The target was a DUF4303 domain-containing protein from Bacteroidota, possibly a single domain of the full protein. Its binding site spanned helices, strands and loops, mixing acidic side chains with aromatic rings, a methionine and a pair of prolines.

Target sequence: MSPELQPLGEAIFEATQKAFLKLFENGEHYYYCVLLTTGEALPPCIAAWSVEALERLVNERSIPEEEIPYYKYSFADSPYYAFGYEEYFRQVKQLFEERDSLMDYNNEEQWDKEYNLRLAAMVYAMKKLDETGIFALNQVREQVYINVELMPPDDTDIERALYFNKAENIEEWLGIFG

Starting binder, a helical minibinder of 74 residues: MSEELREFRRGFLEAARELSGDEEFLRELEEVVDILIDYKEGKKLSKEQRRAVARFQAENFDAFLELFKELRRR

In silico complex, binder last:
Amino acid sequence: MSPELQPLGEAIFEATQKAFLKLFENGEHYYYCVLLTTGEALPPCIAAWSVEALERLVNERSIPEEEIPYYKYSFADSPYYAFGYEEYFRQVKQLFEERDSLMDYNNEEQWDKEYNLRLAAMVYAMKKLDETGIFALNQVREQVYINVELMPPDDTDIERALYFNKAENIEEWLGIFG
Amino acid sequence: MSEELREFRRGFLEAARELSGDEEFLRELEEVVDILIDYKEGKKLSKEQRRAVARFQAENFDAFLELFKELRRR
């Protein structure tokens, strides 16, 4: 791992771990756990869905059964969107801000290099986090889709989904997004 | 663009103009609305379009989130 990537990846890992551990204290059963970023690789936040949170949303809004899939993997509709961002991601935000000049719009090669470095750091962090067993705390790991997602998603989201998860365990997600 | 999306676009931008006098924000919002409608219609976004959305997100994330949620329902 490059010397530039490791400090960023470790900071993202630590922030993400704290946020998910805090969220998971509610004992709910999660099926969707992601880091979210943008097409400029801005400082990421987490999002998640639990079975219980989805059931509450469906009941509170009287969502018809045929519309439930539109919510099931939607970061935008999640009550846990950006959970813990202000509490745990301050260091990550500062590290990204210190690198702002490297997102150089006058040098496309440098811009692409910095963008790819930031995405790689997020992927490293989520992979390292998965290896701790955190996504198996409240449920079996095979029931959880994890990823690093762009807002809005593109084809690279699918590639990363298959990096983090066995395809047979995320067939529903693939059917919606693949 | 479908008639439903055309009507959504008109109504969303009209509401935004009633809430804001910031001409730069409104210009950027109109651009992002058009980009996200293309996205909703299944078109791949160019790098430049994704950068435009991301810049808007950085300063106007709540507006982006509301727009994205409303488009998913269409």
């Amino acid at each position: 791992m490059s010397p530039e990537l490791q400090p960023l990846g470790e900071a993202i890992f630590e922030a993400t771990q704290k946020a998910f551990l805090k969220l998971f204290e509610n004992g709910e059963h999660y099926y969707y756990c992601v880091l979210l970023t943008t097409g400029e690789a801005l400082p990421p936040c987490i999002a998640a869905w639990s079975v219980e949170a989805l059931e509450r949303l469906v009941n509170e809004r009287s969502i018809p059964e045929e519309e439930i899939p539109y919510y099931k993997y939607s970061f935008a509709d999640s009550p846990y969107y950006a959970f813990g961002y202000e509490e745990y991601f301050r260091q990550v935000k500062q590290l990204f801000e210190e690198r702002d000049s490297l997102m150089d719009y006058n040098n496309e090669e440098q811009w692409d290099k910095e963008y790819n470095l930031r995405l790689a750091a997020m992927v490293y962090a989520m992979k390292k986090l998965d290896e701790t067993g955190i996504f198996a705390l409240n449920q079996v790991r095979e029931q959880v889709y994890i990823n690093v997602e762009l807002m809005p998603p593109d084809d690279t989201d699918i590639e990363r989904a298959l990096y983090f998860n066995k395809a047979e365990n995320i067939e529903e997600w693939l059917g919606i997004f693949g | 663009m479908s008639e439903e999306l055309r009507e959504f676009r008109r109504g969303f931008l009209e509401a935004a103009r009633e809430l804001s006098g910031d001409e730069e924000f409104l210009r950027e919002l109109e651009e992002v609305v058009d980009i996200l409608i293309d996205y909703k219609e299944g078109k791949k976004l160019s790098k430049e379009q994704r950068r435009a959305v991301a810049r808007f997100q950085a300063e106007n994330f709540d507006a982006f989130l509301e727009l994205f949620k409303e488009l998913r329902r269409r």

At the start, binder Tyr39 in helix 2 lay against target Pro152 and Pro153. Helix 3 presented basic side chains to target Glu40, Glu108, Asp112 and Asp154, while helix 4 covered target Phe75, Ala76, Tyr81 and Met151. All structures and binding changes here were computed from predicted interfaces, and none was measured. Each mutant carried binder edits made on the best design so far and was compared with that design.

Y39Q/R51F/F61V was predicted to impair binding severely. The mutant could not be placed reliably, so its contacts were unknown. The edits removed the rings that had met target Pro152, Pro153, Tyr81 and Met151, along with the charge paired with target Glu108, perhaps too much to lose at once.

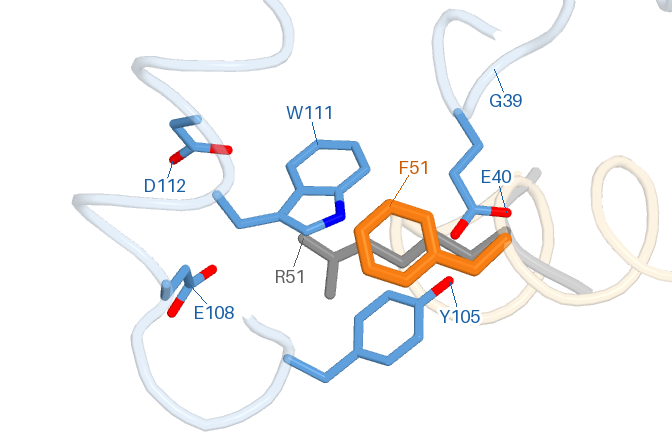
R51F near target Glu40, Glu108 and Trp111, with the old side chain gray, the new one orange and target residues blue. Here and below, any dashes link polar atoms that lie close in one sampled model; the text follows the consensus of the predictions, so the two can differ.

Y39W/R51H/F68W increased predicted affinity and became the best design so far. Binder Trp39 kept the proline contacts and the hydrogen bond to the backbone of target Pro153, and binder Trp68 reached Pro153 as well as target Phe75 and Pro152. Binder His51 exchanged a salt bridge to target Glu108 for hydrogen bonds to target Glu40 and Tyr105. Nearby, binder Leu36 met Pro152, and binder Arg50 left target Asp154 and bonded to the backbone of target Gly39. Fuller cover of the prolines and the new hydrogen bonds may both have helped.

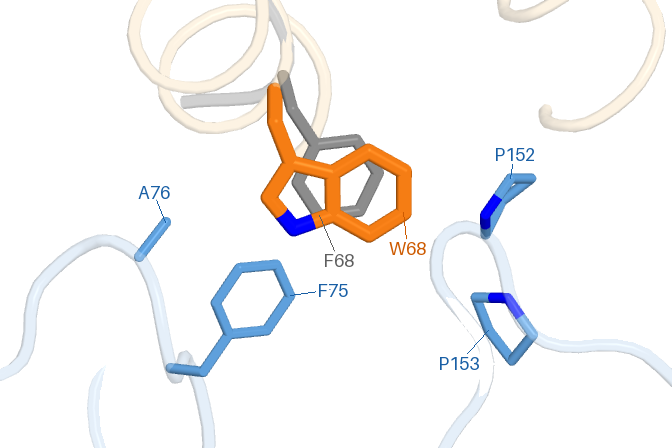
F68W beside target Phe75, Ala76, Pro152 and Pro153.

R50A/L65F was predicted to bind far more weakly, and no dependable model of the complex emerged. Binder Arg50 had bonded to target Gly39 and rested against target Trp111, which a methyl group could hardly reproduce. Phenylalanine may also have crowded the space that binder Leu65 had filled by target Ala76 and Tyr81.

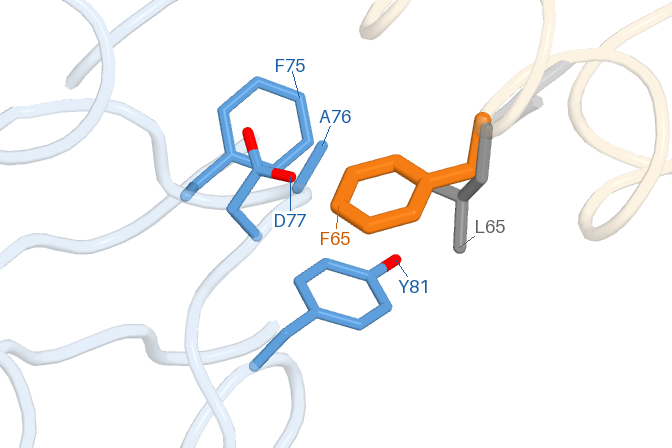
L65F, laid onto the earlier design's pose, with target Phe75, Ala76, Asp77 and Tyr81.

With R50Q/F61W/R72L, predicted affinity decreased. Binder Gln50 only grazed target Gly39 and Trp111, and binder Leu72 lost the arginine's contact with target Phe177. Binder Trp61 gained a hydrogen bond to target Tyr81 but left target Met151. The new bond apparently did not repay these losses.

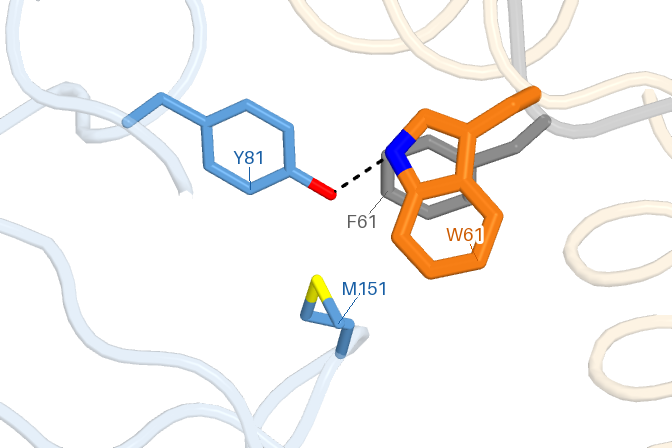
F61W with target Tyr81 and Met151.

W39Y/K47R/H51R was predicted to diminish binding. Binder Tyr39 and Arg47 preserved their predecessors' contacts, but binder Arg51 lay against target Glu40 and Tyr105 without the histidine's hydrogen bonds. Binder Leu36 also left target Pro152, and binder Arg50 turned back toward target Asp154, so much of the earlier rearrangement was undone.

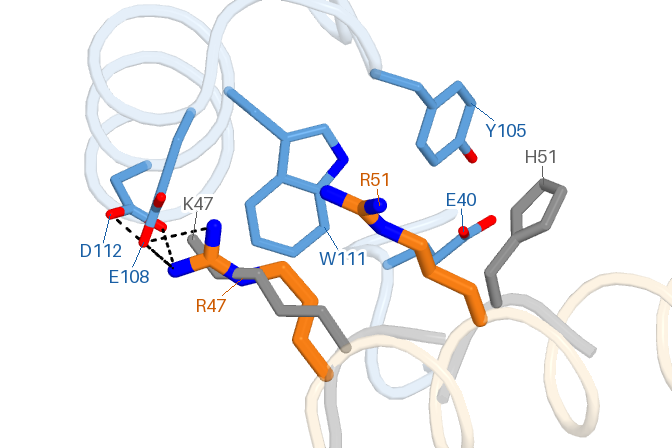
K47R and H51R among target Glu40, Tyr105, Glu108, Trp111 and Asp112.

A54T/K69R was predicted to improve binding and was carried forward. In helix 3, binder Ala54 had touched only target Glu40, whereas the branched threonine also reached target Thr38 and Leu42. In helix 4, binder Arg69 kept the lysine's contacts and added a hydrogen bond to the backbone of target Ala76 and a salt bridge with target Asp77. Either the closer fit or the arginine's broad, bond-donating tip could have contributed.

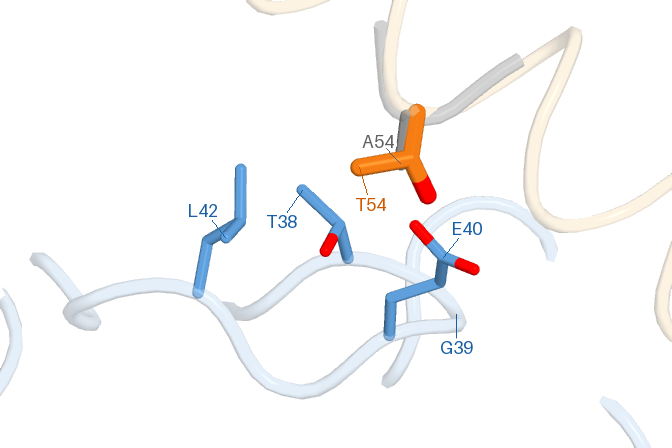
A54T beside target Thr38, Gly39, Glu40 and Leu42.

F56L/A58V/F64Y was predicted to be advantageous, making this mutant the best design so far. The contacts offered little explanation. Binder position 56 had no lasting contact before or after, binder Val58 just brushed target Leu42, and binder Tyr64 lay on target Met151 as the phenylalanine had.

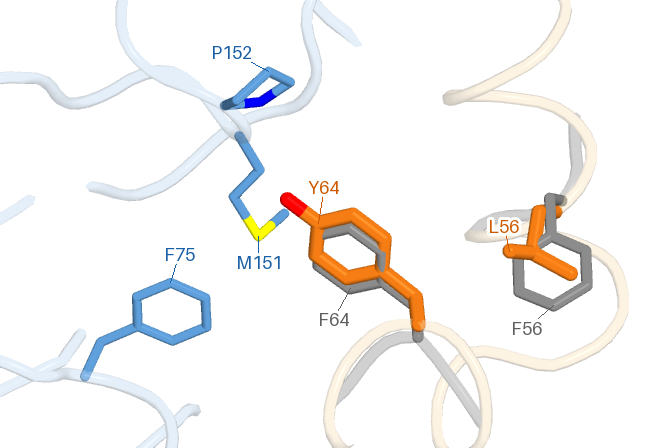
F64Y and F56L, shown with target Phe75, Met151 and Pro152.

R50L/Q57V/W68Y sharply decreased predicted affinity. The nonpolar side chains at binder positions 50 and 57 could not keep the hydrogen bonds to the backbone of target Gly39 and Met151. Binder Tyr68 held target Pro153 but lost target Phe75 and Pro152. The binder also shifted on the target, suggesting that some of these contacts had held it in register.

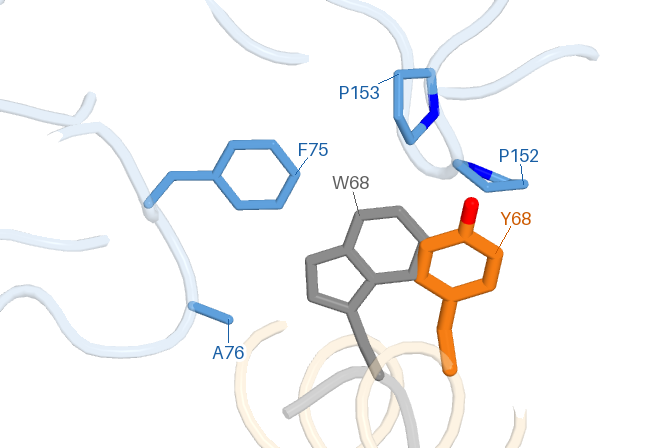
W68Y with target Phe75, Ala76, Pro152 and Pro153.

The T54A/R69H mutant was predicted to bind more weakly. Binder Ala54 no longer reached target Thr38 or Leu42, and binder His69 kept the bond to target Ala76 but lost the salt bridge with target Asp77. This supported the value of threonine and arginine as a pair, without separating their shares.

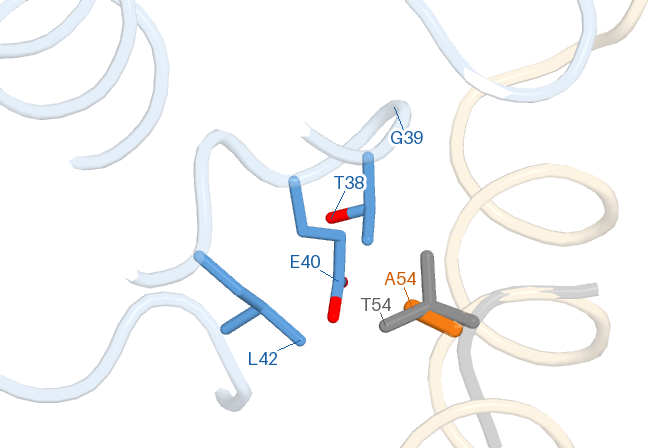
T54A near target Thr38, Gly39, Glu40 and Leu42.

L45F/V58R was predicted to impair binding. Binder Phe45, in a loop, settled against target Pro152, and binder Arg58 against target Leu42, where the old residues had made only glancing contact. However, binder Thr54 lost target Thr38. Extra bulk, or a charge beside a leucine, may have disturbed the existing fit.

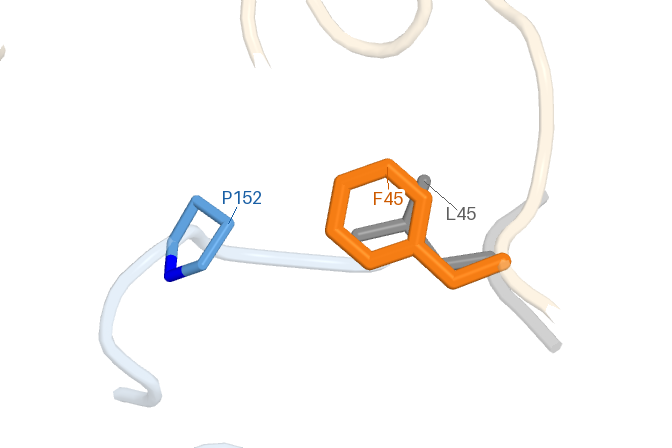
L45F beside target Pro152.

L36M/F61W/Y64R was predicted to be highly damaging. Binder Met36 still touched target Pro152, but target Met151 was largely abandoned: binder Trp61 left it, binder Arg64 only skimmed it, and binder Gln57 lost the hydrogen bond to its backbone. Uncovering this nonpolar side chain was a plausible cause.

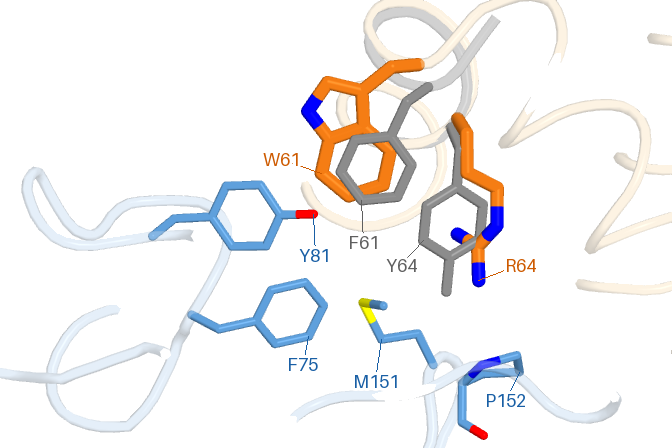
F61W and Y64R with target Phe75, Tyr81, Met151 and Pro152.

F61N/W68E was predicted to be tolerated, with binding about unchanged, and was not carried forward. Binder Asn61 replaced ring contacts on target Tyr81 and Met151 with a hydrogen bond to that tyrosine. Binder Glu68 left the prolines and lay along target Phe75 and Ala76, and binder Arg69 lost its salt bridge. The contacts did not explain why this cost so little, but neither ring appeared indispensable.

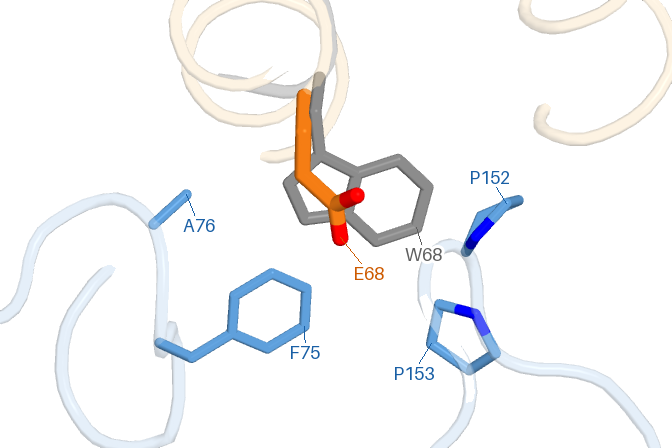
W68E near target Phe75, Ala76, Pro152 and Pro153.

Predicted affinity decreased steeply with L36F/K47D. Binder Lys47 had formed salt bridges with target Glu108 and Asp112 while lying against target Trp111. Aspartate lost these contacts and put a negative charge beside the same acids, making repulsion a likely cause. Binder Phe36 kept the contact with target Pro152, though its bulk may also have mattered.

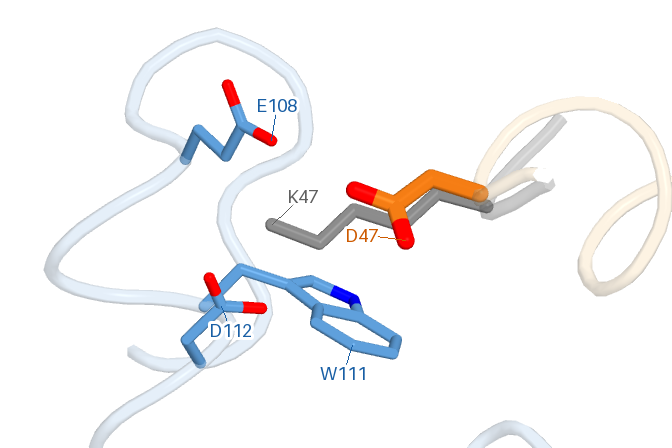
K47D with target Glu108, Trp111 and Asp112.

W39Y/H51R/L65W left predicted affinity about the same, and the best design so far stood. Binder Trp65 kept the leucine's contacts, reached target Ser74 and hydrogen-bonded to target Asp77. Meanwhile, binder Arg51 lacked the histidine's hydrogen bonds, and binder Tyr39 covered less of target Pro153. Gains in helix 4 may have offset these losses.

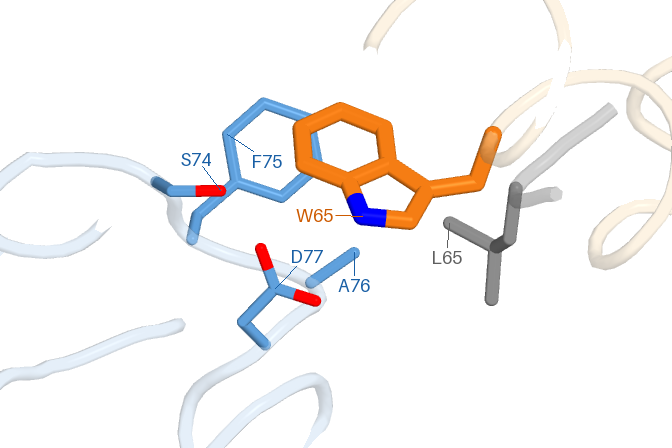
L65W beside target Ser74, Phe75, Ala76 and Asp77.

Q57F/R73V was predicted to diminish binding greatly. Binder Phe57 touched target Thr38 and Met151 but could not supply the glutamine's hydrogen bond to the methionine backbone. Binder Val73 removed a positive charge near target Arg61, yet also gave up a salt bridge with target Asp77. Nonpolar contact seemed a poor substitute for one or both polar interactions.

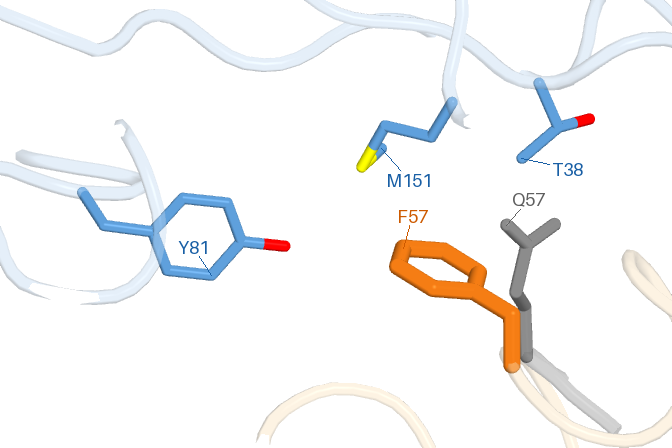
Q57F among target Thr38, Tyr81 and Met151.

The L36K/K47R mutant was predicted to bind much more weakly. Binder Lys36 lost the leucine's hold on target Pro152. Binder Arg47 reached the backbone of target Tyr105 and stayed paired with target Glu108, but released target Asp112, while binder His51 lost its own bond to Tyr105. Keeping the positive charge did not preserve the surrounding network here.

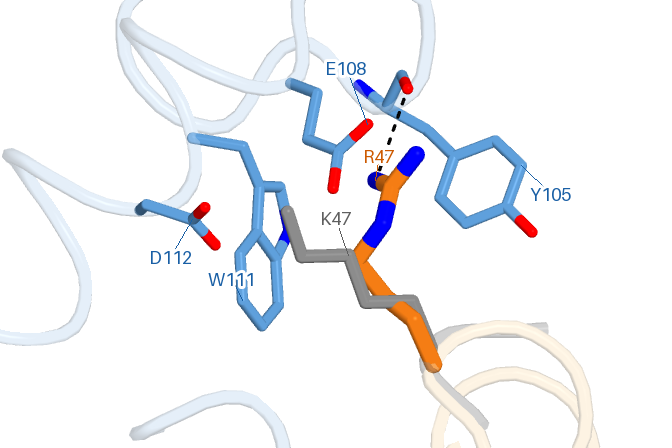
K47R with target Tyr105, Glu108, Trp111 and Asp112.

W39Q/K47H/R73F was predicted to be damaging. Binder Gln39 still bonded to the backbone of target Pro153 but no longer lay against that residue. Binder His47 offered a hydrogen bond to target Asp112 in place of the lysine's salt bridges, and binder Phe73 rested on target Tyr70 and Tyr71 without pairing with target Asp77. Weaker charge pairing probably contributed, although binder Arg72 picked up Asp77.

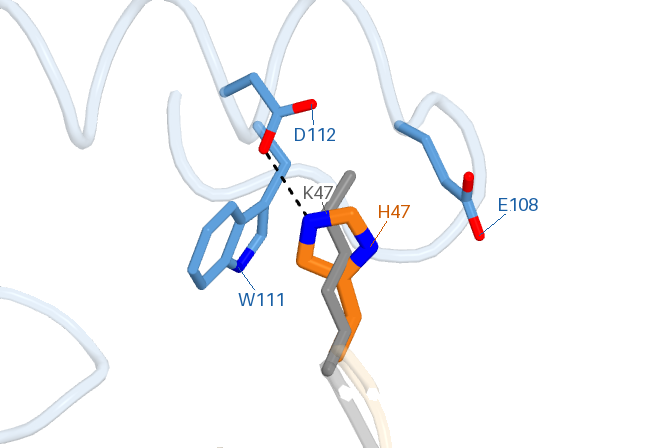
K47H near target Glu108, Trp111 and Asp112.

T54A/F61Q/Y64F decreased predicted affinity. Binder Ala54 lost target Leu42, binder Gln61 bonded to target Tyr81 but left target Met151, and binder Phe64 stayed on that methionine. Binder Gln57 also switched its hydrogen bond from Met151 to Tyr81, and binder His51 lost its bond to target Tyr105, so part of the cost may have been indirect.

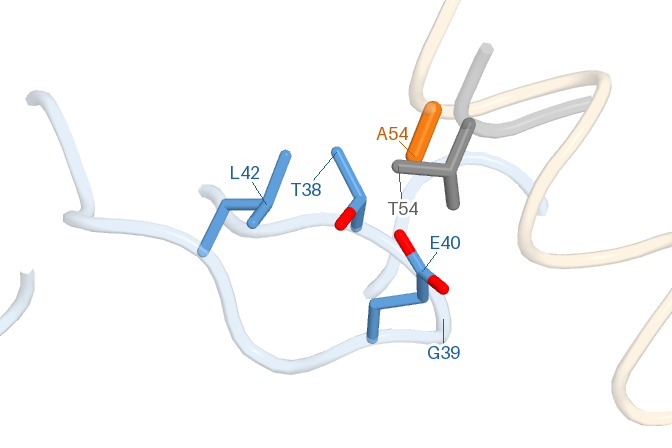
T54A with target Thr38, Gly39, Glu40 and Leu42.

The best design overall combined Y39W/R51H/F68W, A54T/K69R and F56L/A58V/F64Y. It was predicted to bind far more tightly than the starting binder, and its interface was modelled with confidence.

Final sequence: MSEELREFRRGFLEAARELSGDEEFLRELEEVVDILIDWKEGKKLSKEQRHAVTRLQVENFDAYLELWRELRRR

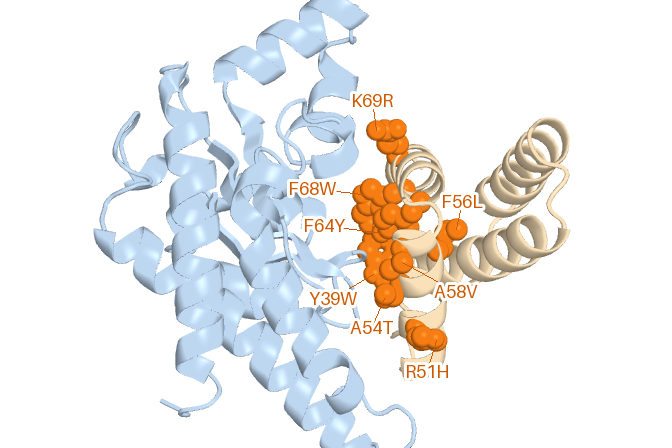
The final complex, with the target pale blue, the binder pale orange and side chains that differ from the start as orange spheres.

Because edits always came in groups, the preferences at single positions remained inferences. In binder helix 3, the predictions favored Lys47 against target Glu108 and Asp112, His51 bonding to target Glu40 and Tyr105, and a small branched Thr54 by target Thr38 and Leu42. They also favored hydrogen-bond donors that reached the target backbone, namely binder Arg50 and Gln57. Around target Met151, Pro152 and Pro153, they favored nonpolar or aromatic cover from binder Leu36, Trp39 and Tyr64, and near target Asp77 they favored binder Arg69 and Arg73. Binder positions 61 and 68 accepted polar residues when changed together, and position 65 accepted tryptophan in one combination. The binder features to avoid, by these predictions, were an acid at 47, charges at 36 or 64, shorter side chains at 50 and nonpolar ones at 57.